# Binder design against a Pannus brasiliensis pentapeptide repeat protein

The target was a pentapeptide repeat-containing protein from Pannus brasiliensis.

Target sequence: MMSFSGGDLAAIREGQIKDLGGKNLAGVDLAGADLTGANLRANLRGADLTGADLRNADLRNADLRGAILLEARVSGASFAGAFLAGAVMEHLDLTGADFRGADARGTDFRGAILSGADFTSANLAGADFAGADLEEAIFFGAIARGTNFSRSNLLCANLDRCITDGALFEAACLEGTSIDRSAIVNREAK

Starting minibinder sequence: MEELKKEALKALEEFIEALKKAEGASEELKGKAERLAEAAKRAGNYGPLYFAEALADVFLEGVETGKLFLTKRIREVYLKELERHKEAVEKL

All structures and binding effects described here were predicted by computer, not measured at the bench.

## F51V/G62L

The F51V/G62L mutant was predicted to boost binding and became the baseline. Both swaps lay in the binder's helix 3. Position 51 traded target G86 and V88 for G106, while L62 reached target A26 and G27, adding nonpolar contact that glycine could not offer. The binder also shifted, and its Y50 gained a hydrogen bond to target R105, so neither swap could take sole credit.

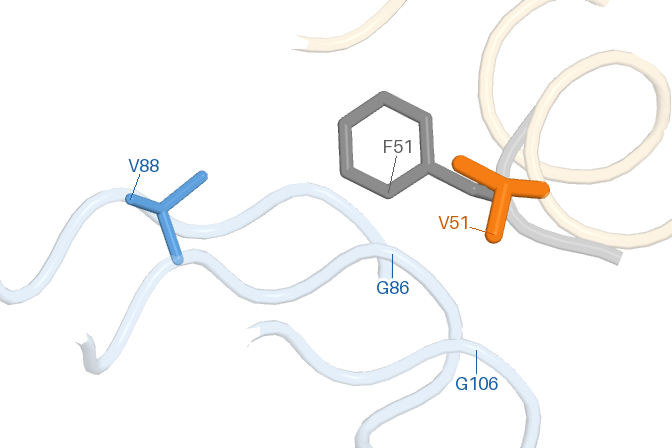
F51V near target G86, V88 and G106, with the old side chain gray, the new one orange and target residues blue. In every panel, a dashed line is a polar contact in that particular model; the discussion ignores those that don't recur across predictions.

## Y50Q/V77R

Predicted binding was greatly diminished by Y50Q/V77R, and the baseline stood. Y50 had rested on target A85 and R105, and V77, in helix 4, on target I68 and L70. No reliable pose emerged for the mutant, but a charged arginine probably suited that hydrophobic patch poorly.

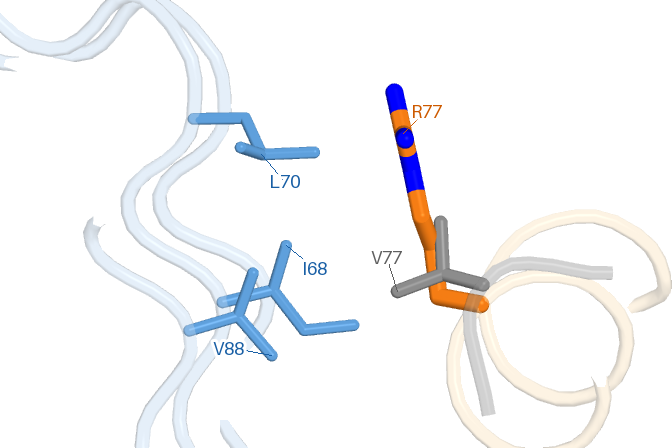
V77R with target I68, L70 and V88.

## I74V/R84K

I74V/R84K, both in helix 4, was predicted to diminish binding and was dropped. Valine kept the isoleucine's contacts with target D48 and I68. Lysine exchanged the arginine's salt bridges to target D108 and D128 for one to E90, and stopped packing against target R110, though either swap could have been responsible.

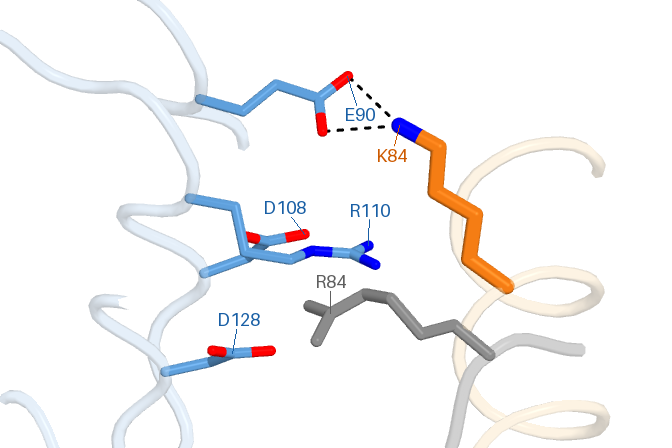
R84K among target E90, D108, R110 and D128.

## E61V/L62F

With E61V/L62F, computed binding diminished, leaving the baseline unchanged. Valine gave up E61's salt bridge to target R45 and only grazed target A26. Phenylalanine lay over target G27 and G46 instead of A26 and G27. The lost charge pair seemed the likelier cost.

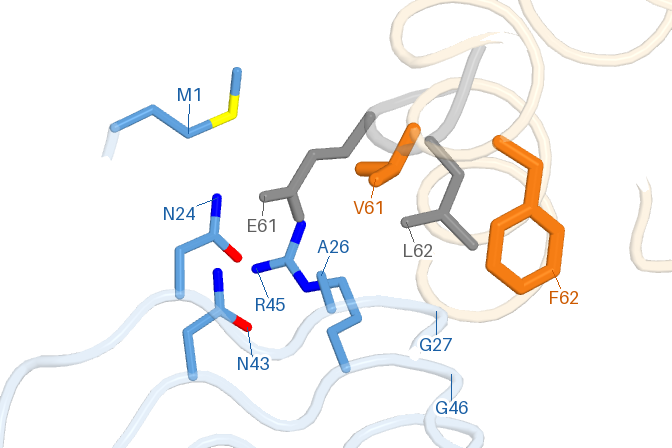
E61V and L62F near target A26, G27, R45 and G46.

## L62F/K67L/E81W

The L62F/K67L/E81W mutant was predicted to diminish binding sharply and was discarded. The binder moved, F62 found no lasting contact, and loop position 67 stayed marginal. In helix 4, tryptophan lay against target D108 and D128 but could not replace E81's salt bridge to target R110, a plausible part of the loss.

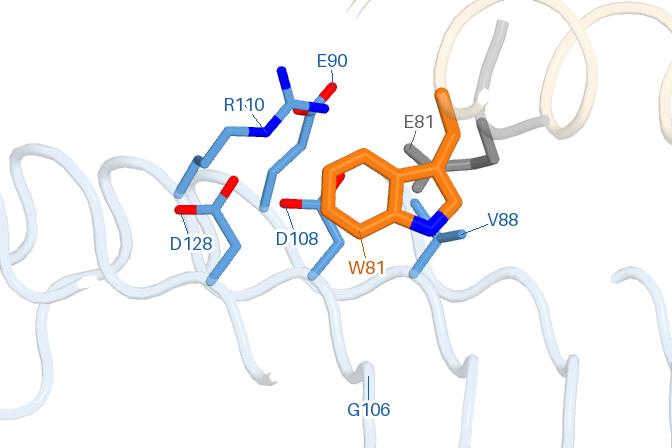
E81W with target V88, D108, R110 and D128.

## D57E/F69K

A boost in binding was predicted for D57E/F69K, which became the baseline. Neither position 57 in helix 3 nor position 69 in the loop touched the target consistently, before or after. Binder V77 picked up target V88 and binder I74 lost target D48, but these contacts did not clearly explain the gain.

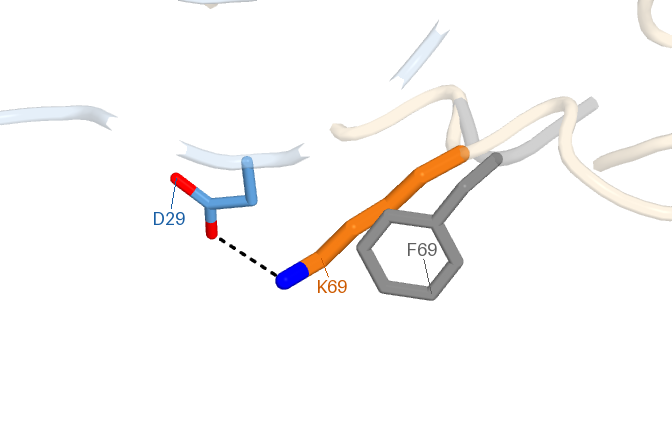
F69K with target D29.

## Y46E/L68A

Y46E/L68A greatly diminished predicted binding and was not kept. Neither position 46 in helix 3 nor position 68 in the loop had a stable target contact in either design. Binder L55 left target G86 and binder E81 stopped packing on target D108, hinting at an indirect effect, but the size of the loss went unexplained.

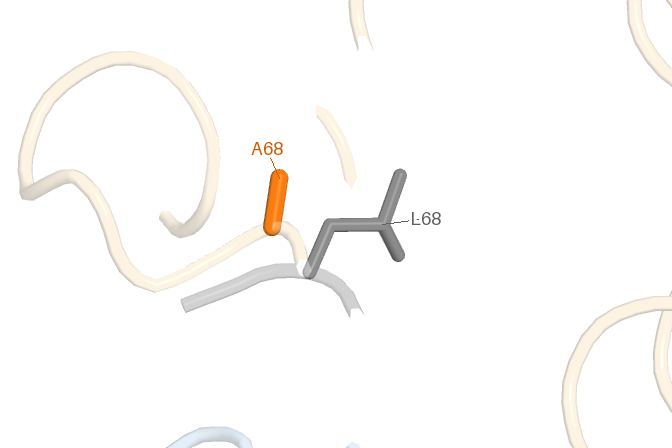
L68A, with no target residue near enough to draw.

## V51F/L60S/L68A

The V51F/L60S/L68A mutant was predicted to boost binding and took over as the baseline. The restored phenylalanine covered target G86, where a missing side chain leaves room for a ring. Positions 60 and 68 made no regular target contact.

Binder Y46 gained target G146, A54 regained target A85, and Y50 moved from target A85 to A125, losing its hydrogen bond to R105. The presence of L68A here suggested that Y46E had been the trouble in the previous mutant.

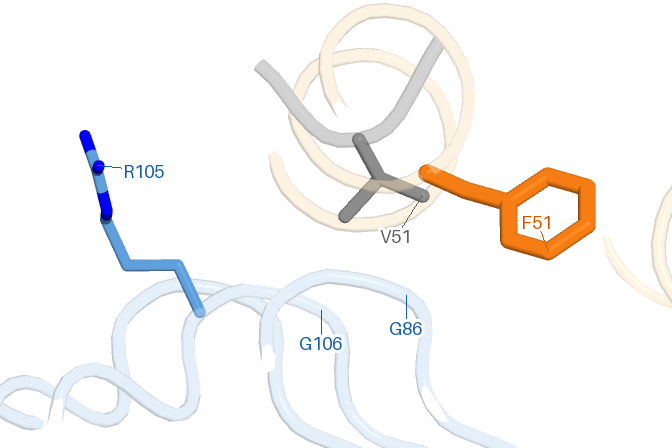
V51F near target G86, R105 and G106.

## Y46R/A54F

Modelled binding diminished steeply with Y46R/A54F, so the baseline remained. Y46 had lain against target R145 and G146; arginine, which would bring like charge toward R145, held neither. F54 kept target A85 and added R105, but farther along helix 3, V58 and E61 lost contacts. The bulky ring may have kept the helix from seating closely.

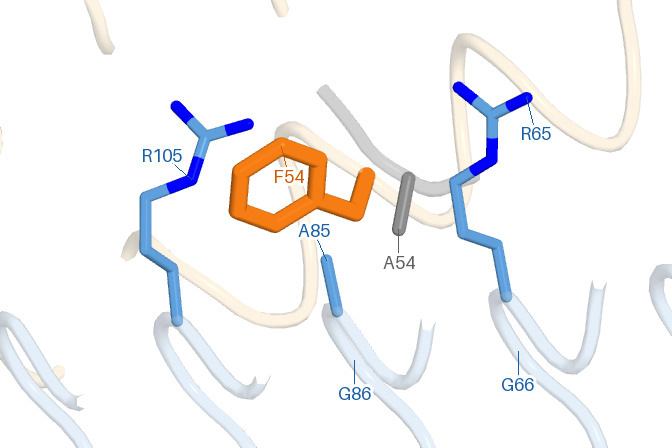
A54F with target R65, A85 and R105.

## F51A/A54Y/K91Y

For F51A/A54Y/K91Y, the prediction was greatly diminished binding, and the mutant was set aside. Its placement was too uncertain to assign contacts. The swaps removed the ring over target G86 and put a large one where alanine had met target A85, possibly crowding it. K91, in helix 4, had not engaged the target.

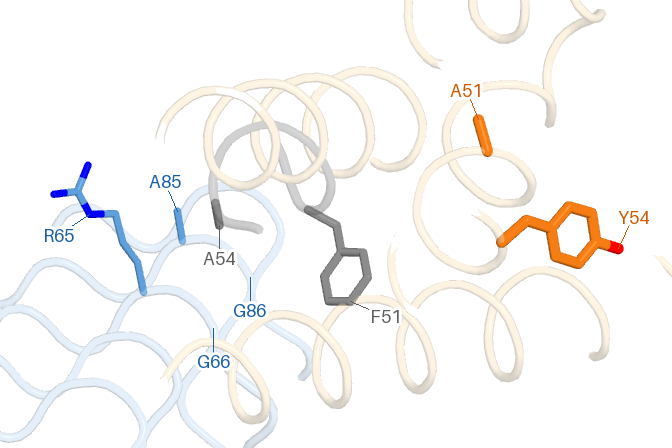
A54Y and F51A laid onto the baseline pose, near target R65, G66, A85 and G86.

## F51Y/E57A/R84N

F51Y/E57A/R84N left predicted binding essentially unchanged and did not replace the baseline. Tyrosine covered target G86 as phenylalanine had, while A57 largely withdrew from target R65. N84 lost the salt bridges to target D108 and D128 but still packed on target R110, with a hydrogen bond replacing the like-charge encounter. Those bridges thus appeared dispensable in this combination.

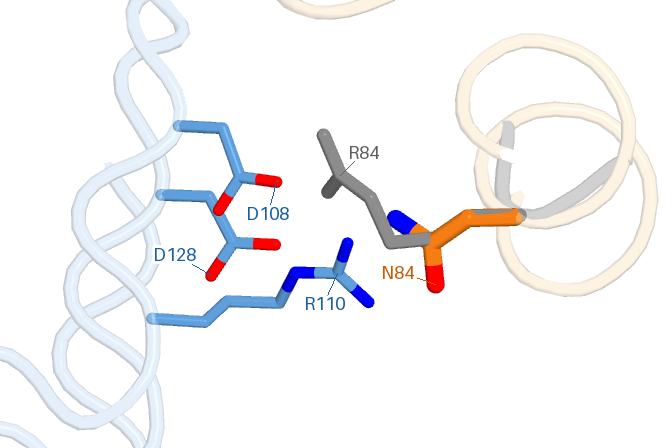
R84N with target D108, R110 and D128.

## Y46A/A54M/E81S

The Y46A/A54M/E81S mutant was expected to diminish binding severely and went no further. A46 lost target R145 and G146, M54 added bulk against target A85, and S81 lost the bridge to target R110 while only brushing V88 and D108. The binder shifted, and its E61 lost target N24 and A26. Any of the three swaps could have contributed.

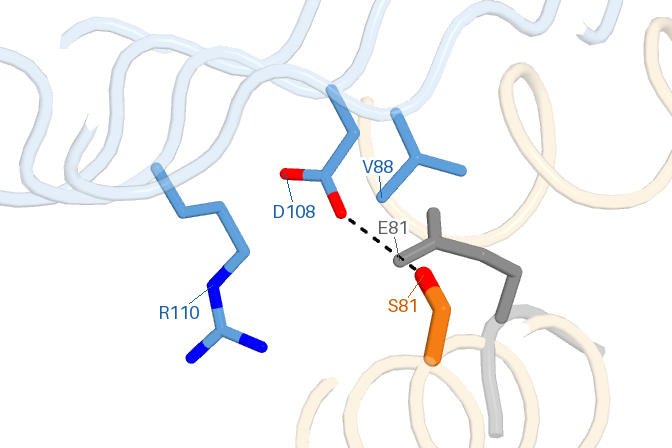
E81S with target V88, D108 and R110.

## Y50D/E57D/E61A

Binding was predicted to diminish greatly with Y50D/E57D/E61A, and the baseline held. D50 kept target R105 but lost A125. A61 still touched target R45 but surrendered the salt bridge, the hydrogen bonds to target N24 and N43, and the contact with A26. A new bridge from D57 to target R65 evidently did not compensate.

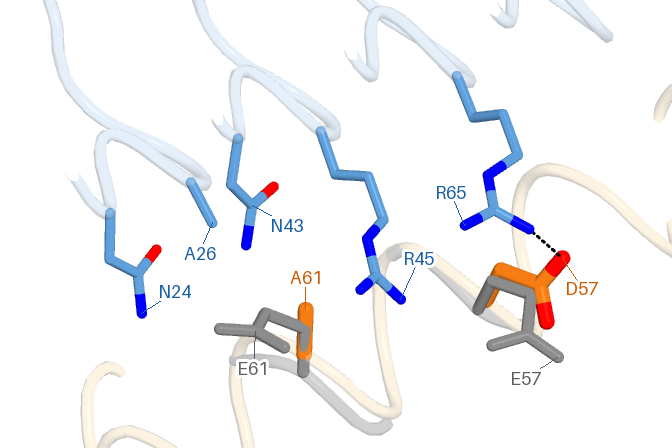
E61A and E57D near target N24, N43, R45 and R65.

## G47N/E61I

G47N/E61I diminished computed binding and was not carried forward. In helix 3, N47 lost the glycine's faint contact with target G126. I61 preserved packing on target A26 and R45 but made none of the glutamate's polar bonds, and binder L62 slipped off A26. As with valine and alanine here, a nonpolar side chain seemed a poor substitute for the carboxylate.

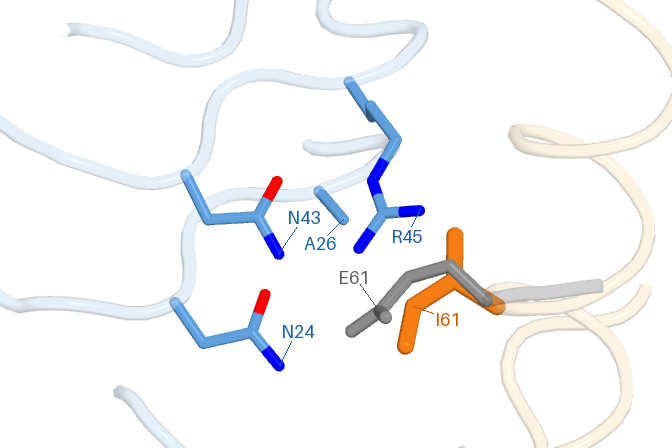
E61I with target N24, A26, N43 and R45.

## Y50W/V58E

The Y50W/V58E mutant was predicted to diminish binding greatly, and the baseline was retained. Tryptophan kept target R105 and A125 and added G106 and a hydrogen bond to the A125 backbone. E58, in helix 3, kept target G46 but lost the valine's packing on R45 without forming a salt bridge. Binder Y46 and E61 also lost contacts, so local gains may have come at the expense of overall fit.

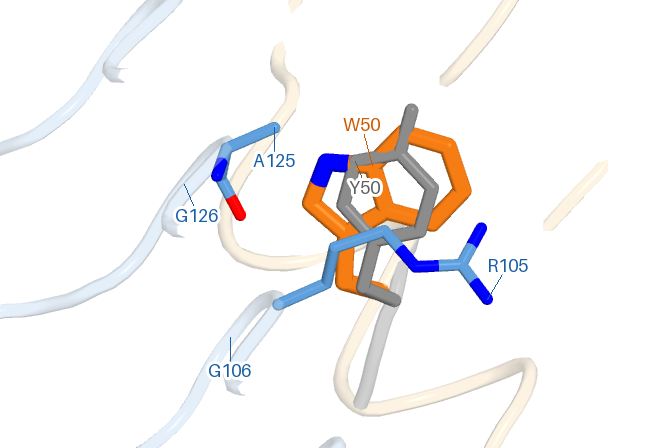
Y50W with target R105, G106, A125 and G126.

## What the predictions favored

The best design was the V51F/L60S/L68A mutant, predicted to bind far better than the start, with a confidently modelled interface. Because position 51 had reverted, its net swaps were D57E/L60S/G62L/L68A/F69K.

Final sequence: MEELKKEALKALEEFIEALKKAEGASEELKGKAERLAEAAKRAGNYGPLYFAEALAEVFSELVETGKAKLTKRIREVYLKELERHKEAVEKL

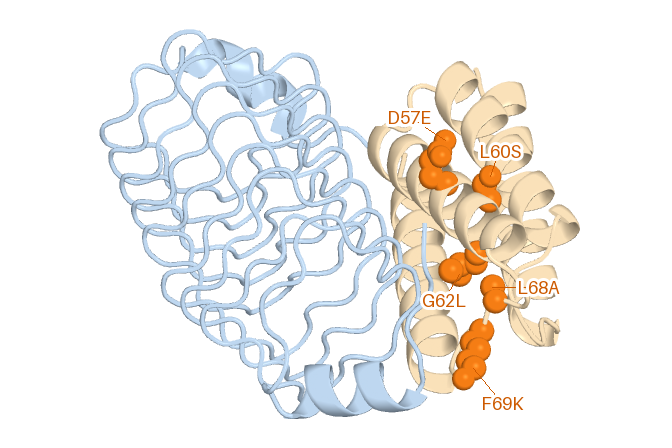
The final complex, with the target pale blue, the binder pale orange and side chains differing from the start as orange spheres.

Since swaps always came in groups, individual preferences remained inferences. The predictions favored two helices laid across the target's loops. Helix 3 did best with tyrosines at 46 and 50, against target R145/G146 and R105/A125, and phenylalanine or tyrosine at 51 over target G86. A small A54 suited target A85, with nonpolar V58 against target R45/G46 and L62 against A26. Position 61 favored glutamate, which bonded to target N24, N43 and R45.

On helix 4, V77 and Y78 covered the hydrophobic patch around target I68, with Y78 also bonding to the target's G66 backbone. Binder R73 paired with target D48, and E81 with target R110. Positions 57 and 84 appeared more tolerant.

The changes to avoid, judging by predicted binding, were bulk at 54, phenylalanine at 62, charge at 58 or 77, and replacing Y46, Y50, E61 or E81.